Q: What is the target?

A: A bacterial protein containing a NodB homology domain. The binder is a 64-residue minibinder with three helices.

Q: And the site? Here are the starting sequences.

Target: MQETNNHLFLFSVDLEDVRLRVENGLSYKARVEALVDRYLEFLDSYDSTATFFTVGGIPKYYPSLIEKIVSQGHEIACHSSEHKAVVNQTKEEFKDDVSRNMESLYNAGAKEIKGYRAPTFSVTPKTLWVYEVLSELGITYSSSVLPAKNPLYGWESFGEHPKKMNSDIWEIPITLRKSSLFKVPFSGGVYFRFLPFYFVKKSFAFRFSNGSAVTSYFHPYDIDLDQERFMHPEINDSPIYNYLMYYNRKKVFSRLHKIMTTFKPKIITYKSYVSSLELENNSNIAS

Binder: NKDDAKALLSFLLVFVKEAEKEGDEDAKDFKKLVEFVKRKYNIDDDDVSKDDVKKFKKYLNKGS

Computed backbone of the complex, before any changes:
Amino acid sequence: MQETNNHLFLFSVDLEDVRLRVENGLSYKARVEALVDRYLEFLDSYDSTATFFTVGGIPKYYPSLIEKIVSQGHEIACHSSEHKAVVNQTKEEFKDDVSRNMESLYNAGAKEIKGYRAPTFSVTPKTLWVYEVLSELGITYSSSVLPAKNPLYGWESFGEHPKKMNSDIWEIPITLRKSSLFKVPFSGGVYFRFLPFYFVKKSFAFRFSNGSAVTSYFHPYDIDLDQERFMHPEINDSPIYNYLMYYNRKKVFSRLHKIMTTFKPKIITYKSYVSSLELENNSNIAS
Amino acid sequence: NKDDAKALLSFLLVFVKEAEKEGDEDAKDFKKLVEFVKRKYNIDDDDVSKDDVKKFKKYLNKGS
Repeated sequence: MQETNNHLFLFSVDLEDVRLRVENGLSYKARVEALVDRYLEFLDSYDSTATFFTVGGIPKYYPSLIEKIVSQGHEIACHSSEHKAVVNQTKEEFKDDVSRNMESLYNAGAKEIKGYRAPTFSVTPKTLWVYEVLSELGITYSSSVLPAKNPLYGWESFGEHPKKMNSDIWEIPITLRKSSLFKVPFSGGVYFRFLPFYFVKKSFAFRFSNGSAVTSYFHPYDIDLDQERFMHPEINDSPIYNYLMYYNRKKVFSRLHKIMTTFKPKIITYKSYVSSLELENNSNIAS
Repeated sequence: NKDDAKALLSFLLVFVKEAEKEGDEDAKDFKKLVEFVKRKYNIDDDDVSKDDVKKFKKYLNKGS
């Protein structure tokens, strides 16, 4: 019989400044620091810490933001230097990219880096070598797999549960809910804003009722009500999909507060969650 | 672009009826979005298929 807080919510931010990946993007207003402050205020209001998967541009342009996040007890993890899909890199390019990401984060004040999240969930069976490289760099977990069929990046056979991969690296797959047509994310990115709330709420309930943790992937731009209109990267220049990138941003925090009041989940860092997985795993081996 | 709009529309249509049935406060906004897409790209409900929704799935992986 578990305590009342066995509902685990792995709150995380893919910490990017999307302007850095847009033509003439630096001509737009910088809002990342203020947007992160809103996430930090949300977390503080629930006496919670979370994980910030941080791309290389952040420590370069906002080193004091790294110090702020660390000083409040949150986890800093890697999100690559260049935000490039793993399947488009060689093993050597990947190692160099993550190494530079780690170095820049340490130089900006990160104390410990144990996690990695691939851009666009781009770890697939074709890139299993990722886990060896991450292990060599001292990383102990990844949250980089979309466990669904997808013509771009998907690894359906991975399944819904964390796994310890060959190089003693844990992979924590993106949380999905099966719908009538396909598996759907519900706790991050466009989906958290775009899906009707009844479905989001039922999806949290379903995962918690099965004793599963719920993962997430929010972004600074997910709460930016003032962001200028430009074509976001990695959406094939689709005007309709670009419309979705802006859709319903004003509802993120109200939805998060409703999730917190309804389920009273415990928000924990990915590092802390992985520690609990290691304890369970070691207990099973020792038996 | 019309293929992208069909993909989005097919996805929205999956949830519109269920959102209305559940009394979801977002149902009205979904209907507005459906009508917006239909009008802008001149698409009728009959123009969308289940295969169109699979095309939309690949776009929702982006941006992370």

A: The site is largely helical and rich in hydrophobic side chains, including the target's Tyr191, Phe194, Tyr241 and Leu244, with basic Lys251 and Arg255 nearby. Every structure and every verdict on binding here comes from computation, not experiment. Each design is built on the best design so far and compared with it, and only improvements carry forward.

Q: Is predicted binding enhanced by the variant with L8F and K57Q?

A: Yes, enhanced. In the binder's first helix, Phe8 keeps leucine's contacts with the target's Ile240 and Leu244 and also reaches Phe194, plausibly filling that hydrophobic patch better. In the third helix, Gln57 touches the target's Phe182, as lysine does, and adds Val184. Either replacement could be responsible, and both carry forward.

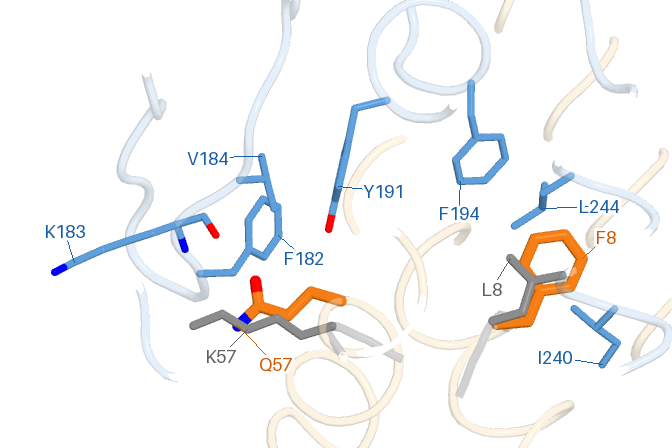
L8F and K57Q near the target's Phe182, Val184, Phe194, Ile240 and Leu244, with old side chains gray, new ones orange and target residues blue. The close-ups each come from a single predicted structure, whose polar contacts are dashed; a bond that most other predictions lack is treated as absent in the text.

Q: Predicted gain, loss or no change from D26E?

A: A large loss. Asp26, in the binder's second helix, forms salt bridges with the target's Lys251 and Arg255, hydrogen-bonds to the Phe197 backbone and rests against Pro196. Glutamate keeps the polar links but loses Pro196. The charge is the same, so the extra length probably spoils a close fit.

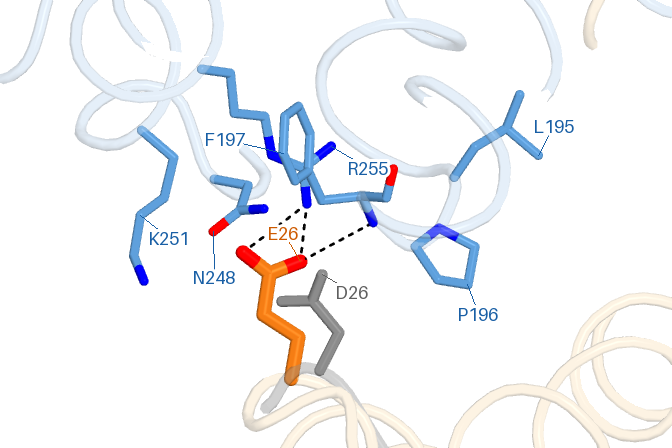
D26E with the target's Pro196, Phe197, Lys251 and Arg255.

Q: Sort F8W plus N61S by prediction: stronger binder, weaker binder or no change.

A: Weaker binder. Trp8 keeps phenylalanine's partners and adds the target's Tyr241. In the third helix, position 61 trades the target's Leu146 for Phe121 and Tyr153. Elsewhere, the binder's Asp26 loses Pro196. The bulkier ring may shift the binder, but the two effects cannot be separated.

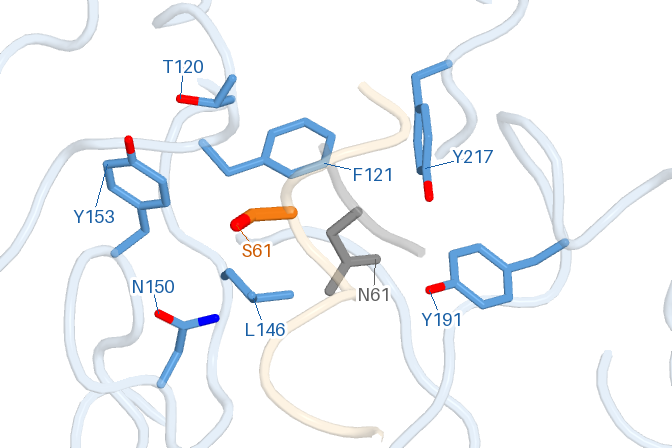
N61S with the target's Phe121, Leu146 and Tyr153.

Q: Do F30L and L33V together enhance predicted binding?

A: No, it is essentially unaltered. Both sit in the second helix. Leu30 keeps the target's Pro196 and exchanges Phe194 for Tyr247, while Val33 meets Tyr243 and Tyr247 as leucine does. Smaller hydrophobic side chains seem adequate here.

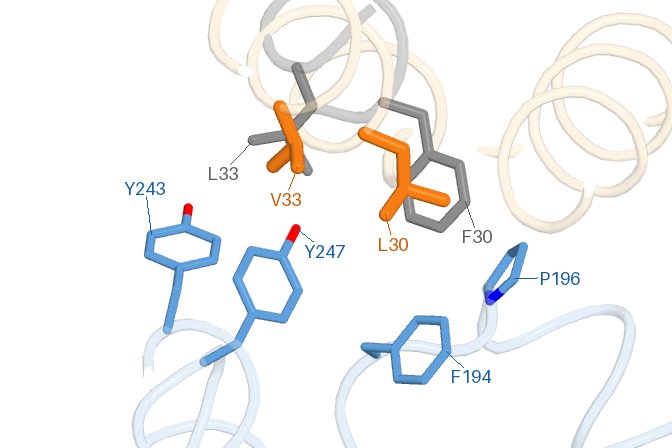
F30L and L33V with the target's Phe194, Pro196, Tyr243 and Tyr247.

Q: Is K58P a predicted gain, a loss or no change?

A: No change. Both residues lie against the target's Pro151, and Pro58 adds a backbone hydrogen bond to Asn150. Proline often disrupts helices, but this spot late in the third helix appears to tolerate it.

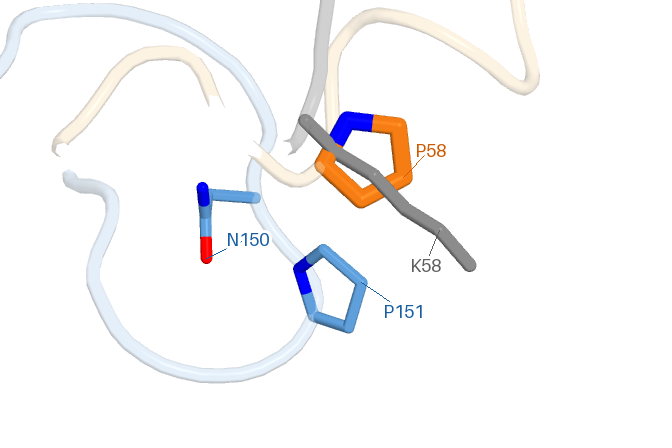
K58P with the target's Asn150 and Pro151.

Q: Where do the predictions put A5K with Y59F: stronger, weaker or unchanged?

A: Weaker. In the first helix, Lys5 leans on the target's Ile240, which alanine only grazes. In the third, Phe59 keeps Tyr241 and adds Ser238 and Ile240, while the binder's Phe56 loses Tyr241. A charge beside a hydrophobic patch could be costly, as could that rearrangement, but neither replacement is isolated.

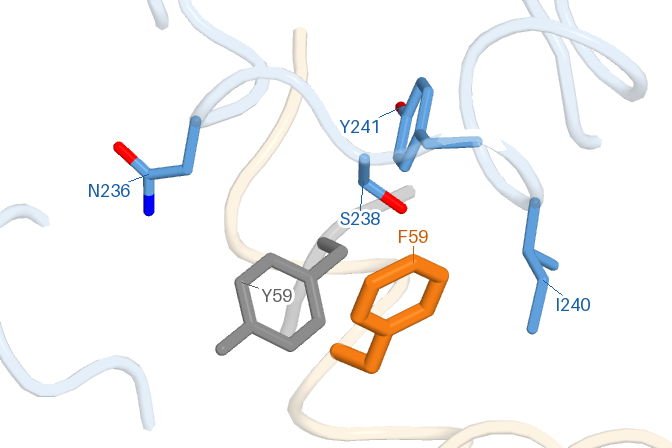
Y59F with the target's Ser238, Ile240 and Tyr241.

Q: Is modelled binding enhanced by the F30D variant?

A: No, greatly diminished. The binder's Phe30 covers the target's Phe194 and Pro196, and aspartate gives up both for a hydrogen bond to Tyr247. Since leucine is tolerated here, the likely problem is putting a charge where a nonpolar side chain belongs.

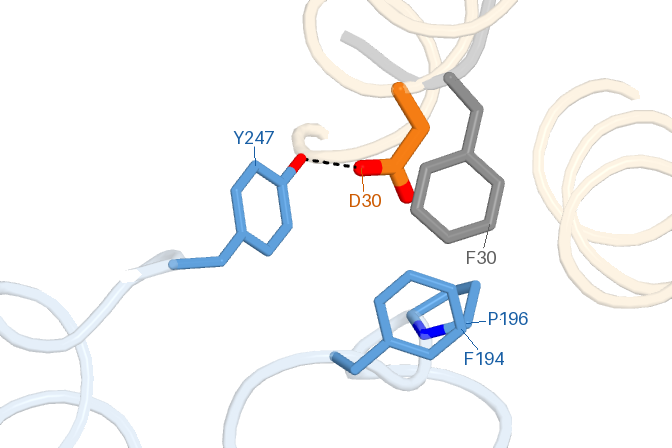
F30D with the target's Phe194, Pro196 and Tyr247.

Q: Gain, loss or no change in the prediction for D24E and K54Y?

A: No change. In the loop after the first helix, Glu24 still touches the target's Tyr198 but lacks aspartate's hydrogen bond to its backbone. In the third helix, Lys54 only brushes the target's Leu181, whereas Tyr54 lies along Lys149, Asn150 and Pro151. The binder's Asp26 also loses its salt bridge to Arg255, so gains and losses may cancel.

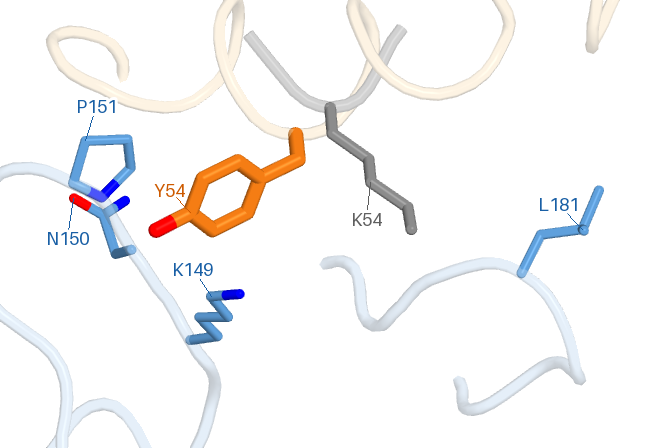
K54Y with the target's Lys149, Asn150, Pro151 and Leu181.

Q: Sort F56A into a predicted bin: stronger binder, weaker binder or no change.

A: Weaker binder. From the third helix, Phe56 nestles among the target's Phe194, Tyr241 and Leu244. Alanine reaches only Tyr241, probably leaving a hydrophobic gap.

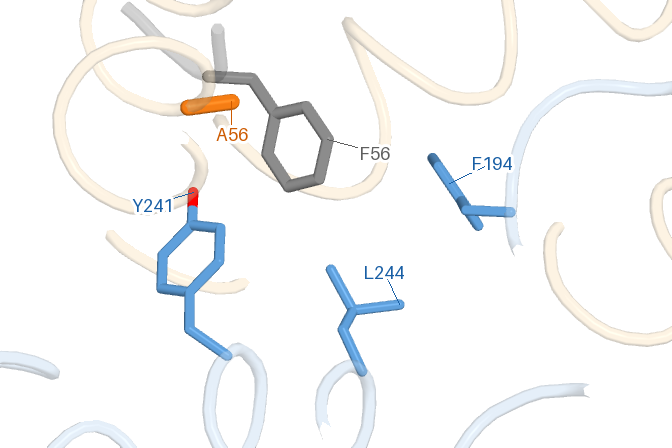
F56A with the target's Phe194, Tyr241 and Leu244.

Q: Are D4P and E25F together expected to enhance binding?

A: No, to diminish it greatly. Near the start of the first helix, Asp4 hydrogen-bonds to the target's Ser238, while Pro4 instead touches Tyr241 and bonds to it through the backbone. In the binder's loop, Glu25 skims the target's Lys251 and Lys258, and Phe25 finds no lasting partner. Losing either acid might matter, but the contacts do not clearly explain so large a drop.

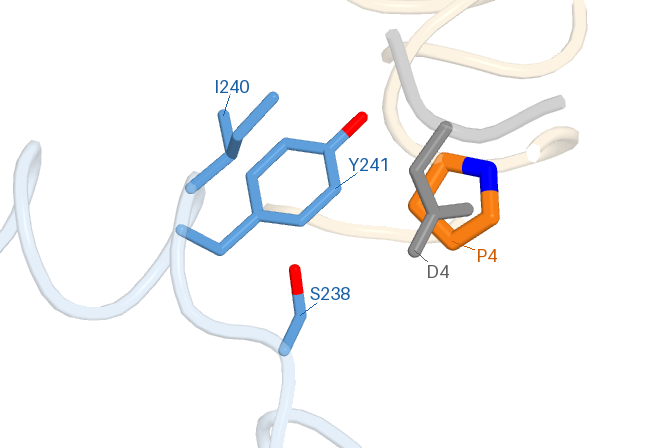
D4P with the target's Ser238, Ile240 and Tyr241.

Q: What is predicted for G63I: gain, loss or no change?

A: Gain. At the end of the third helix, glycine offers a backbone hydrogen bond to the target's Tyr221. Isoleucine gives that up and settles against Ile235 and Met245, probably burying nonpolar surface that glycine cannot cover. The binder's Glu25 also forms salt bridges with the target's Lys251 and Lys258. G63I joins L8F and K57Q in the best design so far.

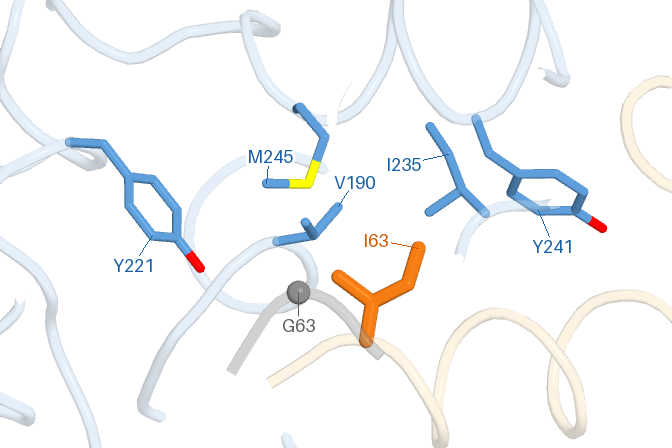
G63I with the target's Tyr221, Ile235 and Met245.

Q: Do Y59N and S64M make a stronger binder, a weaker one or no change in the model?

A: A stronger binder. Asn59 keeps the target's Tyr241 but loses tyrosine's contact with Ile235 and its hydrogen bonds to the Ile235 and Asn236 backbone. At the binder's tip, Ser64 touches only the target's Phe121. Met64 also reaches Leu146, Pro185, Tyr191 and Tyr217, and forms a backbone-to-backbone hydrogen bond with Val190. A flexible nonpolar chain suits such a pocket, though neither replacement is tried alone. Both carry forward.

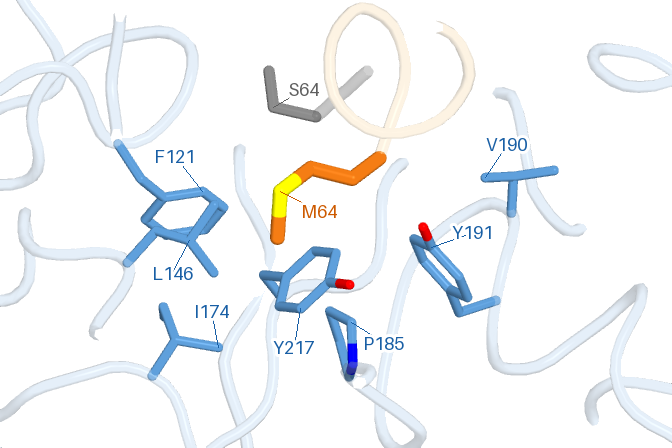
S64M with the target's Phe121, Leu146, Pro185, Val190, Tyr191 and Tyr217.

Q: Is predicted binding enhanced by F8W combined with L60F?

A: No, greatly diminished. Trp8 gains the target's Tyr191 and Tyr241 but loses Ile240. In the third helix, position 60 keeps Tyr191 and leaves Val190 and Tyr241 for Leu146, Ala148, Val184 and Pro185. The binder's Phe56 loses Phe194 and Tyr241, which suggests crowding by the larger rings. Both designs containing Trp8 fare worse, but each has another replacement.

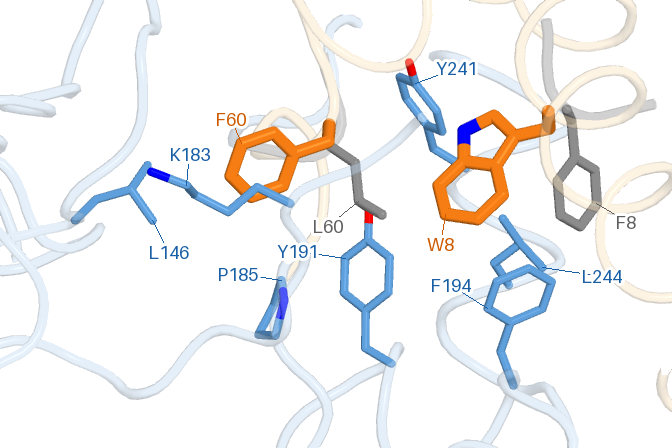
L60F and F8W, with the old binder laid onto the new pose, near the target's Leu146, Pro185, Tyr191, Phe194 and Tyr241.

Q: Computed gain, loss or no change from F11M and L60I?

A: No change. In the first helix, Met11 keeps the target's Phe194 and trades Leu195 for Phe182. Ile60 keeps Val190 and Tyr191 and trades Tyr241 for Phe194. Both remain hydrophobic, which may be enough.

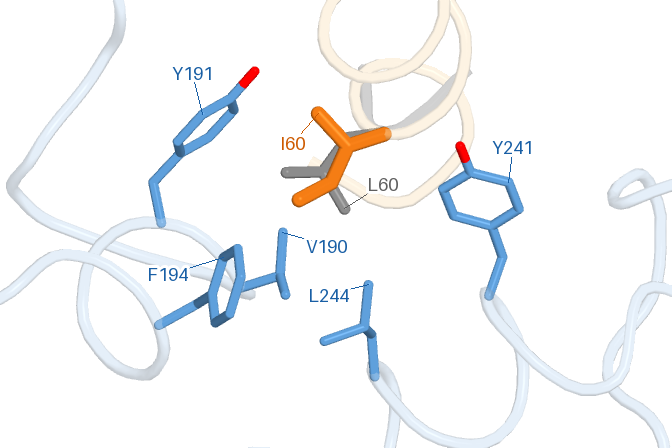
L60I with the target's Val190, Tyr191, Phe194 and Tyr241.

Q: Which predicted bin takes F11I with A19G: stronger, weaker or no change?

A: No change. Like methionine, Ile11 meets the target's Phe182 and Phe194, so a ring seems optional there. Later in the same helix, Gly19 loses most of alanine's contact with the target's Tyr198, at no evident net cost.

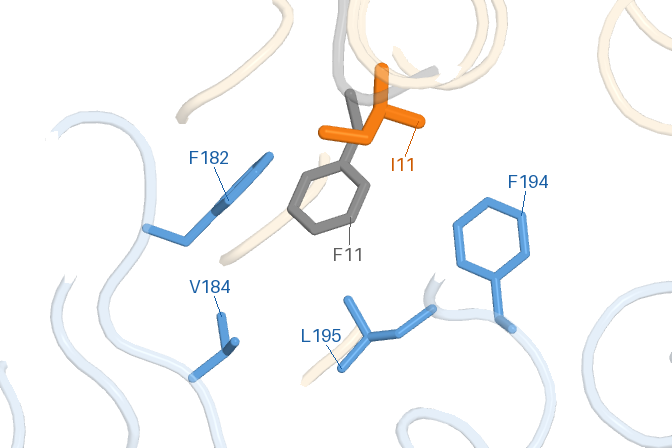
F11I with the target's Phe182, Phe194 and Leu195.

Q: Which design is best overall?

A: The one carrying L8F, K57Q, Y59N, G63I and S64M. It is predicted to bind far better than the starting design, and its interface is modelled with confidence.

Final sequence: NKDDAKAFLSFLLVFVKEAEKEGDEDAKDFKKLVEFVKRKYNIDDDDVSKDDVKKFQKNLNKIM

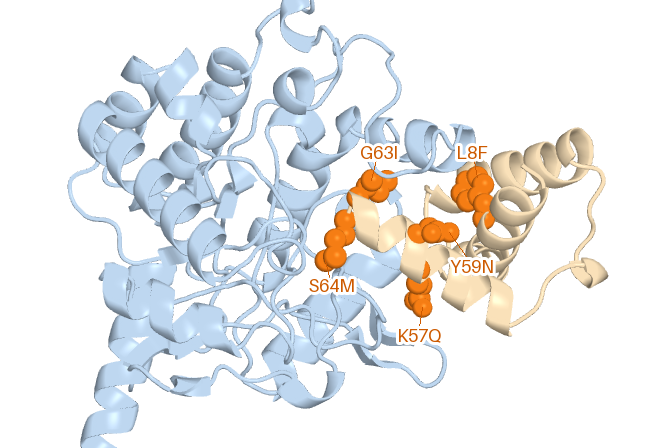
The whole final complex, with the target pale blue, the binder pale orange and side chains that differ from the start as orange spheres.

Q: What does this target want from a binder?

A: The predictions favor a well-fitted hydrophobic face around the target's Phe194: phenylalanine at binder positions 8 and 56, and nonpolar side chains at 11, 30, 33 and 60, where some changes of shape are tolerated. The binder's Phe15, never varied, extends that face to the target's Leu195, Pro196 and Phe199. At the binder's tip they favor Ile63 against the target's Met245 and, in a design that also has Asn59, Met64 in the pocket lined by Phe121 and Tyr217. They also favor a short acid at position 26, facing the target's Lys251 and Arg255.

They disfavor lengthening Asp26, putting an acid at 30 and shrinking Phe56 to alanine. With less certainty, because these replacements come in pairs, they disfavor tryptophan at 8, phenylalanine at 60, A5K with Y59F, and D4P with E25F. Extra contacts do not reliably improve the prediction, especially when existing ones are displaced.